The target was the bacteriophage SP-beta YorD domain-containing protein from Paenibacillus elgii.

Target sequence: MNIKKAILHMYPEAKPDQDFIVFDDGEGPYIAKWDVRDAQHQIVPKPSKEQLEMAYQTAVNAEKSNSPAGSPDDPLSGVKQQNAMLLMTLALKEVELKDLKKQNAGILLTLAKNNIR

Starting minibinder: NPPRRWRLVRIPARLALRLMEKPPIDELRTPDGDSIYVFVYDGGLYVIRYDKDGAITAYRLEEA

Folding the sequences together gives this model.
């Protein structure tokens, strides 16, 4: 189940990563922050797991009628995850190089020694 | 000169949320639209990945 998609189906004007945060600490995704508000700026009740599942199934069913994007024929989902992890590794190497030149580099200089050739 | 070995160690949500209160020191965008943010906190290096379609994941960078 994609919790972010379920929430956006229930609250289309909610801002992901601002009004709510879905986090995965290694044991699966969950809502780590809930600050979705109604028109009176009052926090709406945090949805239950059952409400999220119903909203997710409704959103998926609507996509099936309009698009094959939710089809089981998309084999690239796992490759996209691995590409994101590889890009995170590359980003860390770039930051190590940049941190040699910054004021905070005193903490990171020992980490960057092995990247200078 | 052997390649540097790093491992990404998952961190709890409370720490990740605290890191997100401050500006990152660097950011990258993936071709798929995800954002990767780098933070320095308390002498450590941290990475937070915003998956446009999924959950946020966050890690401390540790030398293996």
């Amino acid at each position: 189940m994609n919790i972010k998609k379920a929430i956006l189906h229930m609250y289309p004007e909610a801002k992901p990563d601002q009004d709510f945060i879905v986090f995965d600490d290694g044991e699966g995704p969950y809502i780590a922050k809930w600050d979705v508000r109604d028109a009176q700026h009052q926090i709406v009740p945090k949805p239950s797991k059952e409400q999220l599942e119903m909203a997710y199934q409704t959103a998926v069913n609507a996509e099936k009628s309009n698009s094959p994007a939710g089809s089981p024929d998309d084999p690239l989902s796992g490759v996209k995850q691995q590409n994101a992890m590889l890009l995170m590794t590359l980003a860390l190497k770039e930051v190590e190089l940049k941190d040699l030149k910054k004021q905070n580099a005193g903490i990171l200089l020992t980490l960057a020694k092995n990247n200078i050739r | 000169n052997p390649p540097r070995r790093w491992r990404l160690v998952r961190i709890p949500a409370r720490l990740a949320l605290r890191l997100m209160e401050k500006p990152p020191i660097d950011e990258l965008r993936t071709p798929d639209g995800d954002s990767i943010y780098v933070f320095v906190y308390d002498g450590g290096l941290y990475v937070i990945r915003y998956d446009k379609d999924g959950a946020i994941t966050a890690y401390r960078l540790e030398e293996a």

Every structure and binding outcome here was computed, not measured.

## Mutant 1

The starting design, the first reference, received V47->I/A55->V. Binder V47, on strand 4, lay against the target's helical M88 and L92, and A55, on strand 5, against target V22 and F23. The pair was computed to be favorable and became the reference.

In a shifted pose, I47 only grazed target M88, A91 and L92, while V55 kept target V22 and traded F23 for P29. Valine may have filled that surface better, though neither swap was tested alone.

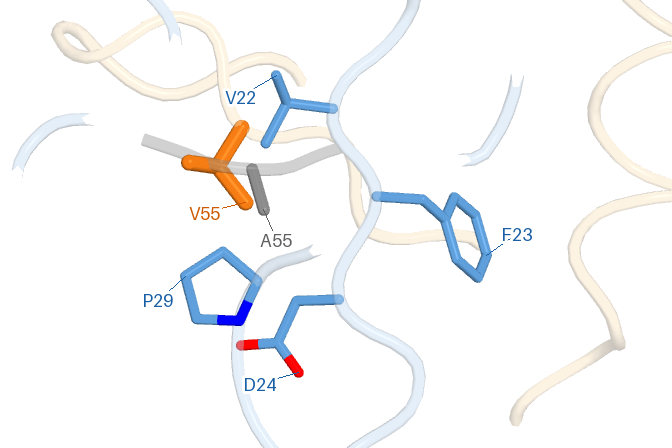
A55->V by target V22, F23, D24 and P29, with the old side chain gray, the new one orange and target residues blue. These views use one predicted model apiece and draw its polar contacts as dashes; only those that persist from model to model count as bonds in the text.

## Mutant 2

R49->F/V55->I changed an arginine resting on target M88 and the valine on target V22 and P29. This mutant was predicted to bind far more weakly and was dropped.

The binder moved, leaving F49 on target A84 and I55 on target P29 alone. Isoleucine may have been too large, or a rigid ring a poor substitute for flexible, charged arginine.

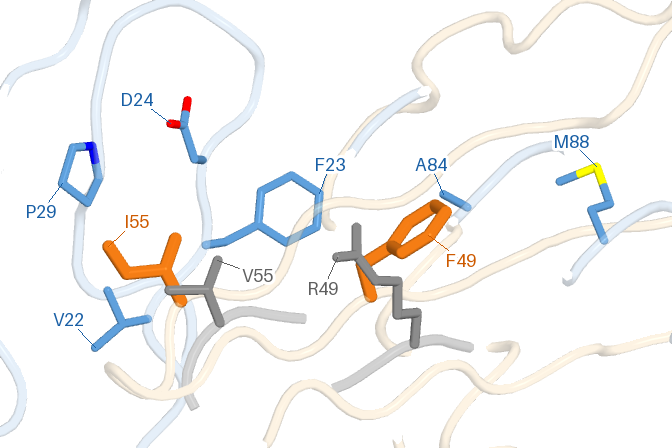
R49->F/V55->I with target V22, P29, A84 and M88.

## Mutant 3

Before L17->M/T57->S, L17 on helix 1 touched target I21 and K33, and T57 on strand 5 touched target D24. The result was expected to be a stronger binder, and both swaps were carried forward.

M17 added target A32 as the pose adjusted, while S57 only brushed target F23 and D24. Flexible methionine perhaps fitted the target strands better, although the smaller serine could also have helped.

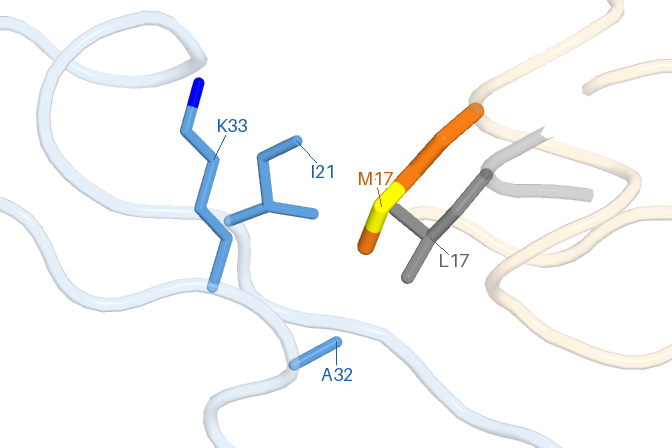
L17->M beside target I21, A32 and K33.

## Mutant 4

P31->L/L61->H replaced a loop proline with no steady partner and a strand 5 leucine on target A91. Predicted binding hardly changed, so the reference stayed.

L31 found no partner either, and H61 met target L92 in a shifted pose. Position 61 apparently did not require an aliphatic side chain.

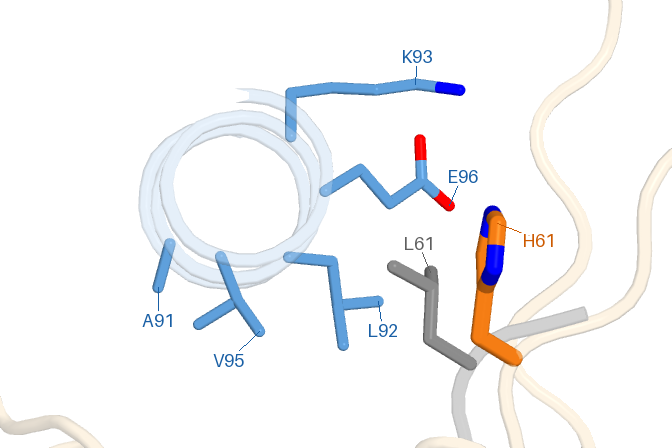
L61->H near target A91, L92 and V95.

## Mutant 5

In A13->T/T30->I, the helix 1 alanine had sat on target F23, whereas the strand 2 threonine had no lasting contact. The combination was computed to be unfavorable and was discarded.

T13 kept target F23 and hydrogen-bonded to target Y30, I30 remained free, and the pose shifted. A branched, polar residue may have fitted poorly beside the F23 ring despite the added bond.

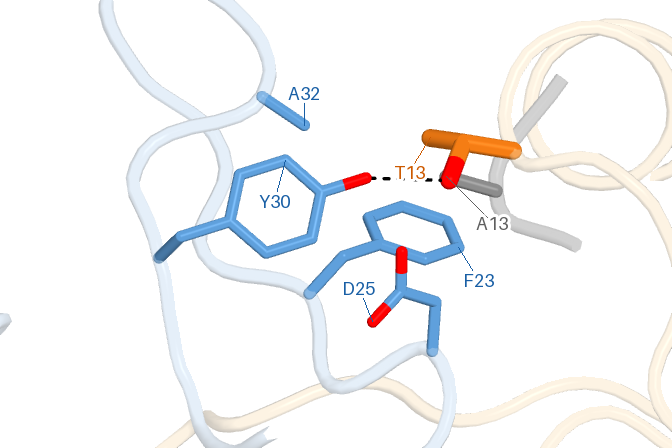
A13->T with target F23 and Y30.

## Mutant 6

G44->Q/I47->T altered two strand 4 residues, neither steadily touching the target in the reference. The swaps were predicted to be tolerated, without a gain, and were not kept.

Q44 made no stable contact, while T47 reached target L92 as the binder moved. A large hydrophobic residue therefore seemed unnecessary at 47.

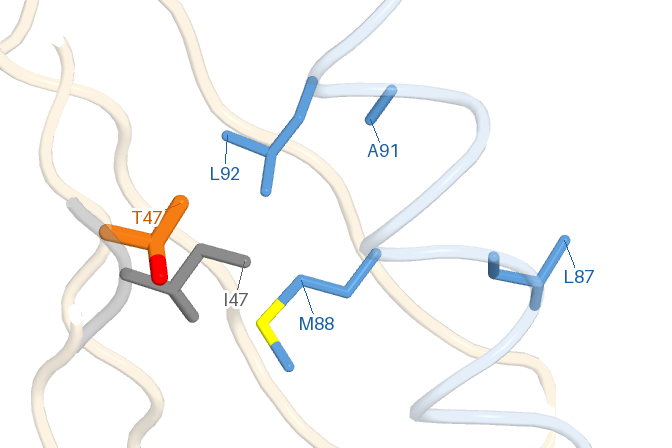
I47->T near target M88, A91 and L92.

## Mutant 7

Next came R10->H/L45->F. Binder R10, on strand 1, hydrogen-bonded to the backbone of target D24 and lay along D25 and G26, while binder L45, on strand 4, touched target V95. The computed effect was neutral, and the reference stood.

H10 lost the bond but stayed against the target loop, and F45 retained target V95. That hydrogen bond was probably dispensable.

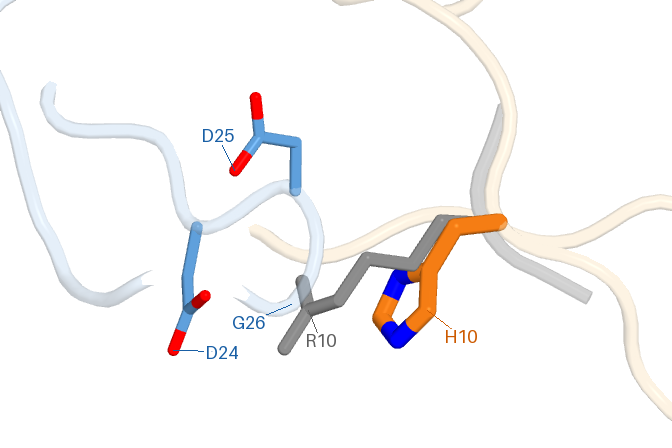
R10->H beside target D24, D25 and G26.

## Mutant 8

L28->F/L61->F put rings in place of an unengaged strand 2 leucine and the leucine on target A91. The mutant was expected to bind about as well as the reference and was set aside.

Neither phenylalanine held a contact in the altered pose, which may explain why extra hydrophobic area brought nothing.

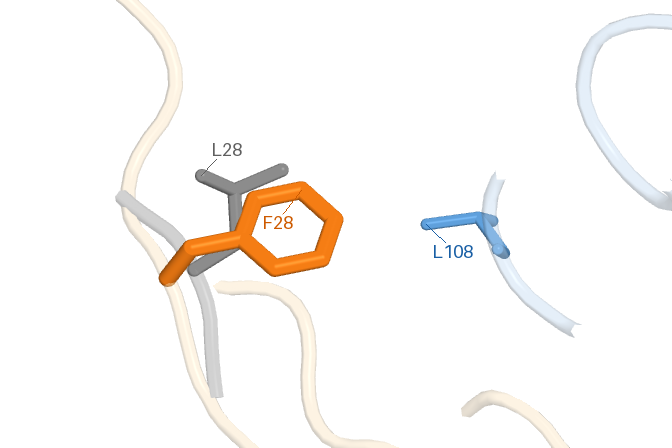
L28->F near target L108, with the old binder laid onto the new pose.

## Mutant 9

P23->R/Y50->R replaced a loop proline without a regular partner and a strand 4 tyrosine that leaned on and hydrogen-bonded to target D17. Predicted to bind more tightly, this mutant became the reference.

R50 formed a salt bridge with target D17, and a shift brought binder M20 against target D17 and I21. R23 had no steady contact, so pairing a positive side chain with the aspartate was the likelier cause, although it was not isolated.

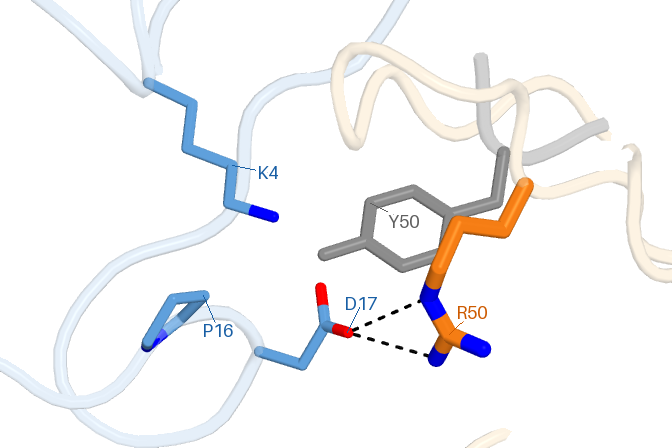
Y50->R with target K4, P16 and D17.

## Mutant 10

W6->Y/G44->A changed a strand 1 tryptophan, which lay against and hydrogen-bonded to target E96, and a glycine with no partner. The prediction was essentially unchanged, as was the reference.

The binder shifted, Y6 settled on target L92, and A44 stayed unengaged. The new packing may have offset the loss of E96.

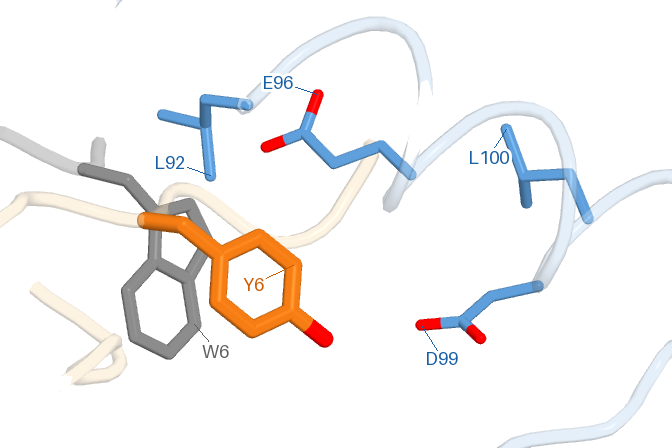
W6->Y near target L92 and E96.

## Mutant 11

In P3->G/A58->S, the loop proline had lacked a stable contact, and the strand 5 alanine had rested on target F23. The pair was predicted to be tolerated but was not adopted.

G3 remained free and S58 still met target F23 after a change in pose. Serine was presumably small enough for alanine's space.

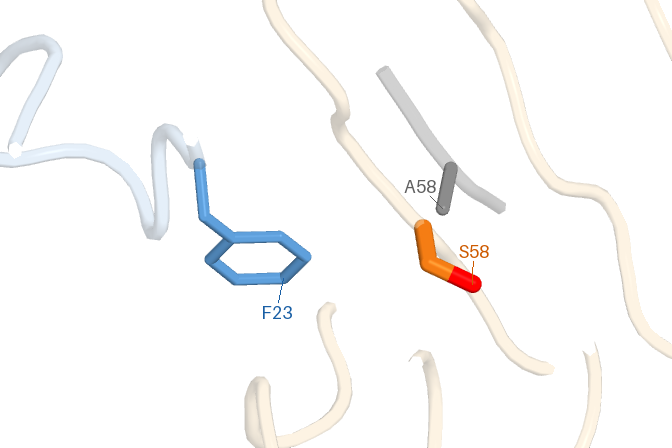
A58->S beside target F23.

## Mutant 12

T30->L/I36->M involved residues on strands 2 and 3 that only grazed target L87 and M88, respectively. Computed binding stayed about level, leaving the reference in place.

Neither new side chain held the target helix, though binder I56 gained target I21 as the pose moved. The light contacts lost had probably contributed little.

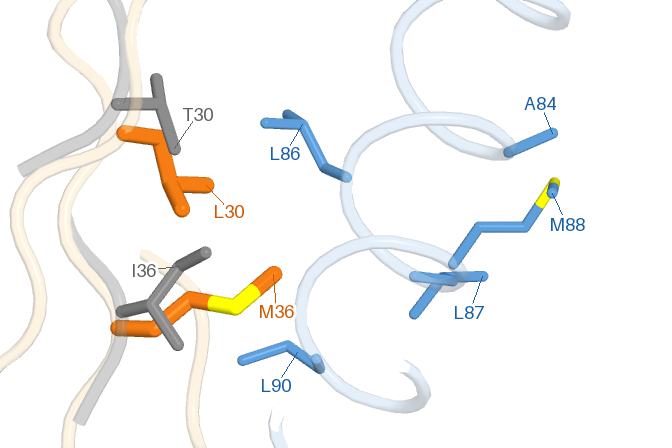
T30->L/I36->M near target L87 and M88.

## Mutant 13

D32->E/I56->A lengthened an unengaged loop residue and shortened a strand 5 residue that packed against target F23 and shared backbone hydrogen bonds with target V22 and D24. The swaps were predicted to be damaging and were rejected.

A56 preserved the backbone bonds but lost target F23. In the shifted pose, E32 hydrogen-bonded to target N83, and binder M20 left target D17. The likely cost was hydrophobic packing that strand pairing alone could not replace, though E32 may have contributed.

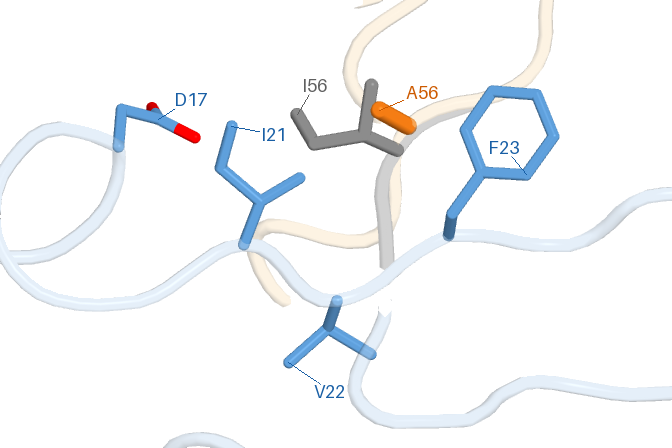
I56->A with target I21, V22 and F23.

## Mutant 14

Before L8->V/D26->V, L8 on strand 1 lay against target M88 and L92, and D26 on strand 2 skimmed target L108. Little difference in binding was expected, and the reference was retained.

After the binder moved, V8 scarcely reached target L92 and V26 had no firm partner. Close packing from position 8 appeared inessential.

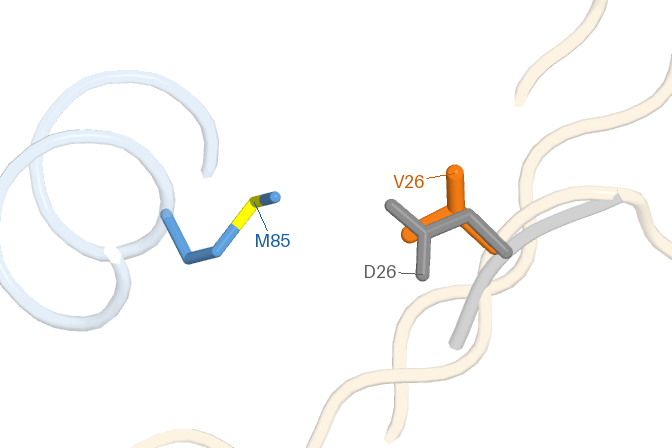
D26->V near target M85, with the old binder superimposed on the new pose.

## Mutant 15

D26->A/L61->V trimmed the same aspartate near target L108 and the leucine that touched target L92 in this reference. The mutant was computed to be neutral and went no further.

The pose changed, and neither smaller residue kept a contact. Together with histidine and phenylalanine, valine suggested that little depended on side chain 61.

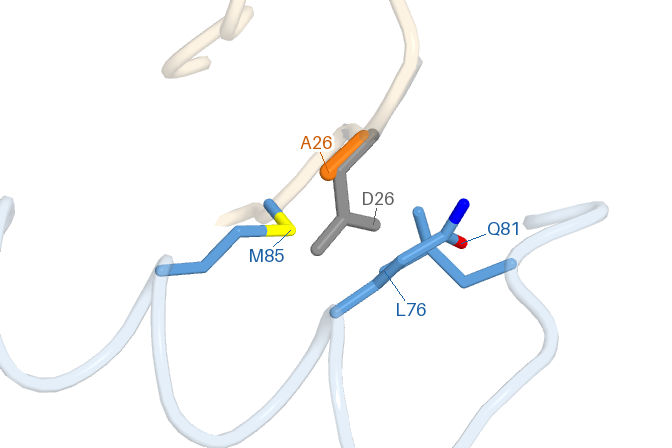
D26->A near target L76, Q81 and M85, with the old binder overlaid on the new pose.

## Mutant 16

M17->Q/L45->I exchanged the methionine on target I21 and K33 and a leucine that by then had no steady partner. Predicted affinity was similar, so the reference remained.

In an adjusted pose, Q17 kept target I21 and hydrogen-bonded to the backbone of target A32, while I45 met target V95. Glutamine resembles methionine in length and flexibility, which may have mattered more here than hydrophobicity.

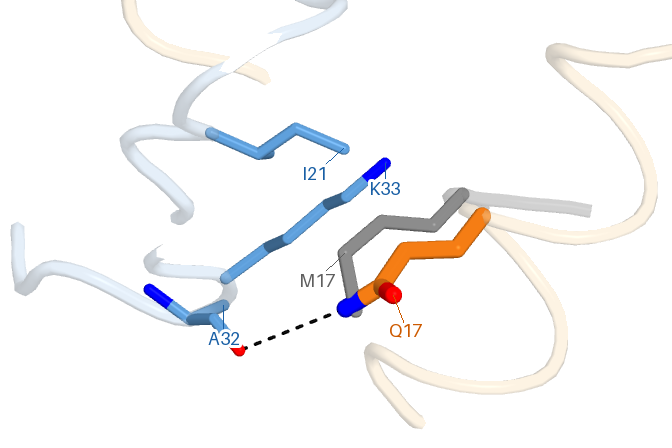
M17->Q beside target I21, A32 and K33.

## Mutant 17

V38->I/A58->I enlarged a strand 3 valine on target L108 and the alanine on target F23. The mutant was expected to be a far weaker binder and was not kept.

I38 moved to target A91, I58 still touched target F23, and binder V55 lost target D24. Since serine had been tolerated at 58, bulky isoleucine plausibly pushed strand 5 out of position, but an effect of I38 could not be excluded.

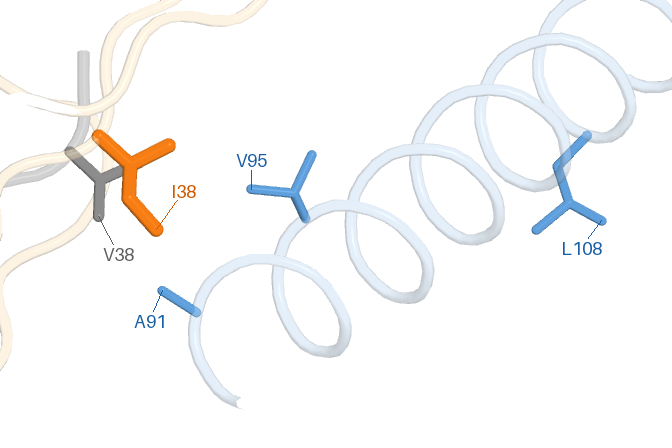
V38->I with target A91, V95 and L108.

## The final design

The best design was mutant 9: NPPRRWRLVRIPARLAMRLMEKRPIDELRTPDGDSIYVFVYDGGLYIIRRDKDGVISAYRLEEA

It carried L17->M/P23->R/V47->I/Y50->R/A55->V/T57->S and was predicted to bind far more tightly than the start, with a confidently modelled interface.

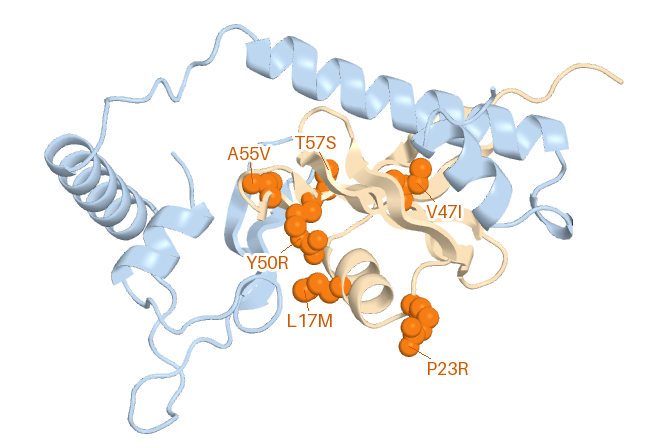
The final complex, with the target pale blue, the binder pale orange and side chains that differ from the start as orange spheres.

The predictions favored a binder whose strand 5 paired with the backbone of target V22 and D24, with closely fitting side chains around target F23. That meant a substantial hydrophobic residue such as isoleucine at binder position 56, alanine at 13, and alanine or serine at 58. Nearby, they favored valine at 55 against target V22 and P29, a long flexible residue at 17 against target I21, and arginine at 50 opposite target D17. Because swaps came in pairs, these individual preferences remained inferences.

Binder positions 6, 8, 45, 47 and 61, facing the target's helical region, accepted changes with little predicted effect. The changes to avoid were those found in mutants computed to be unfavorable: extra bulk at binder positions 13 or 58, going beyond valine at 55, and shortening 56, with F49 and I38 also under suspicion.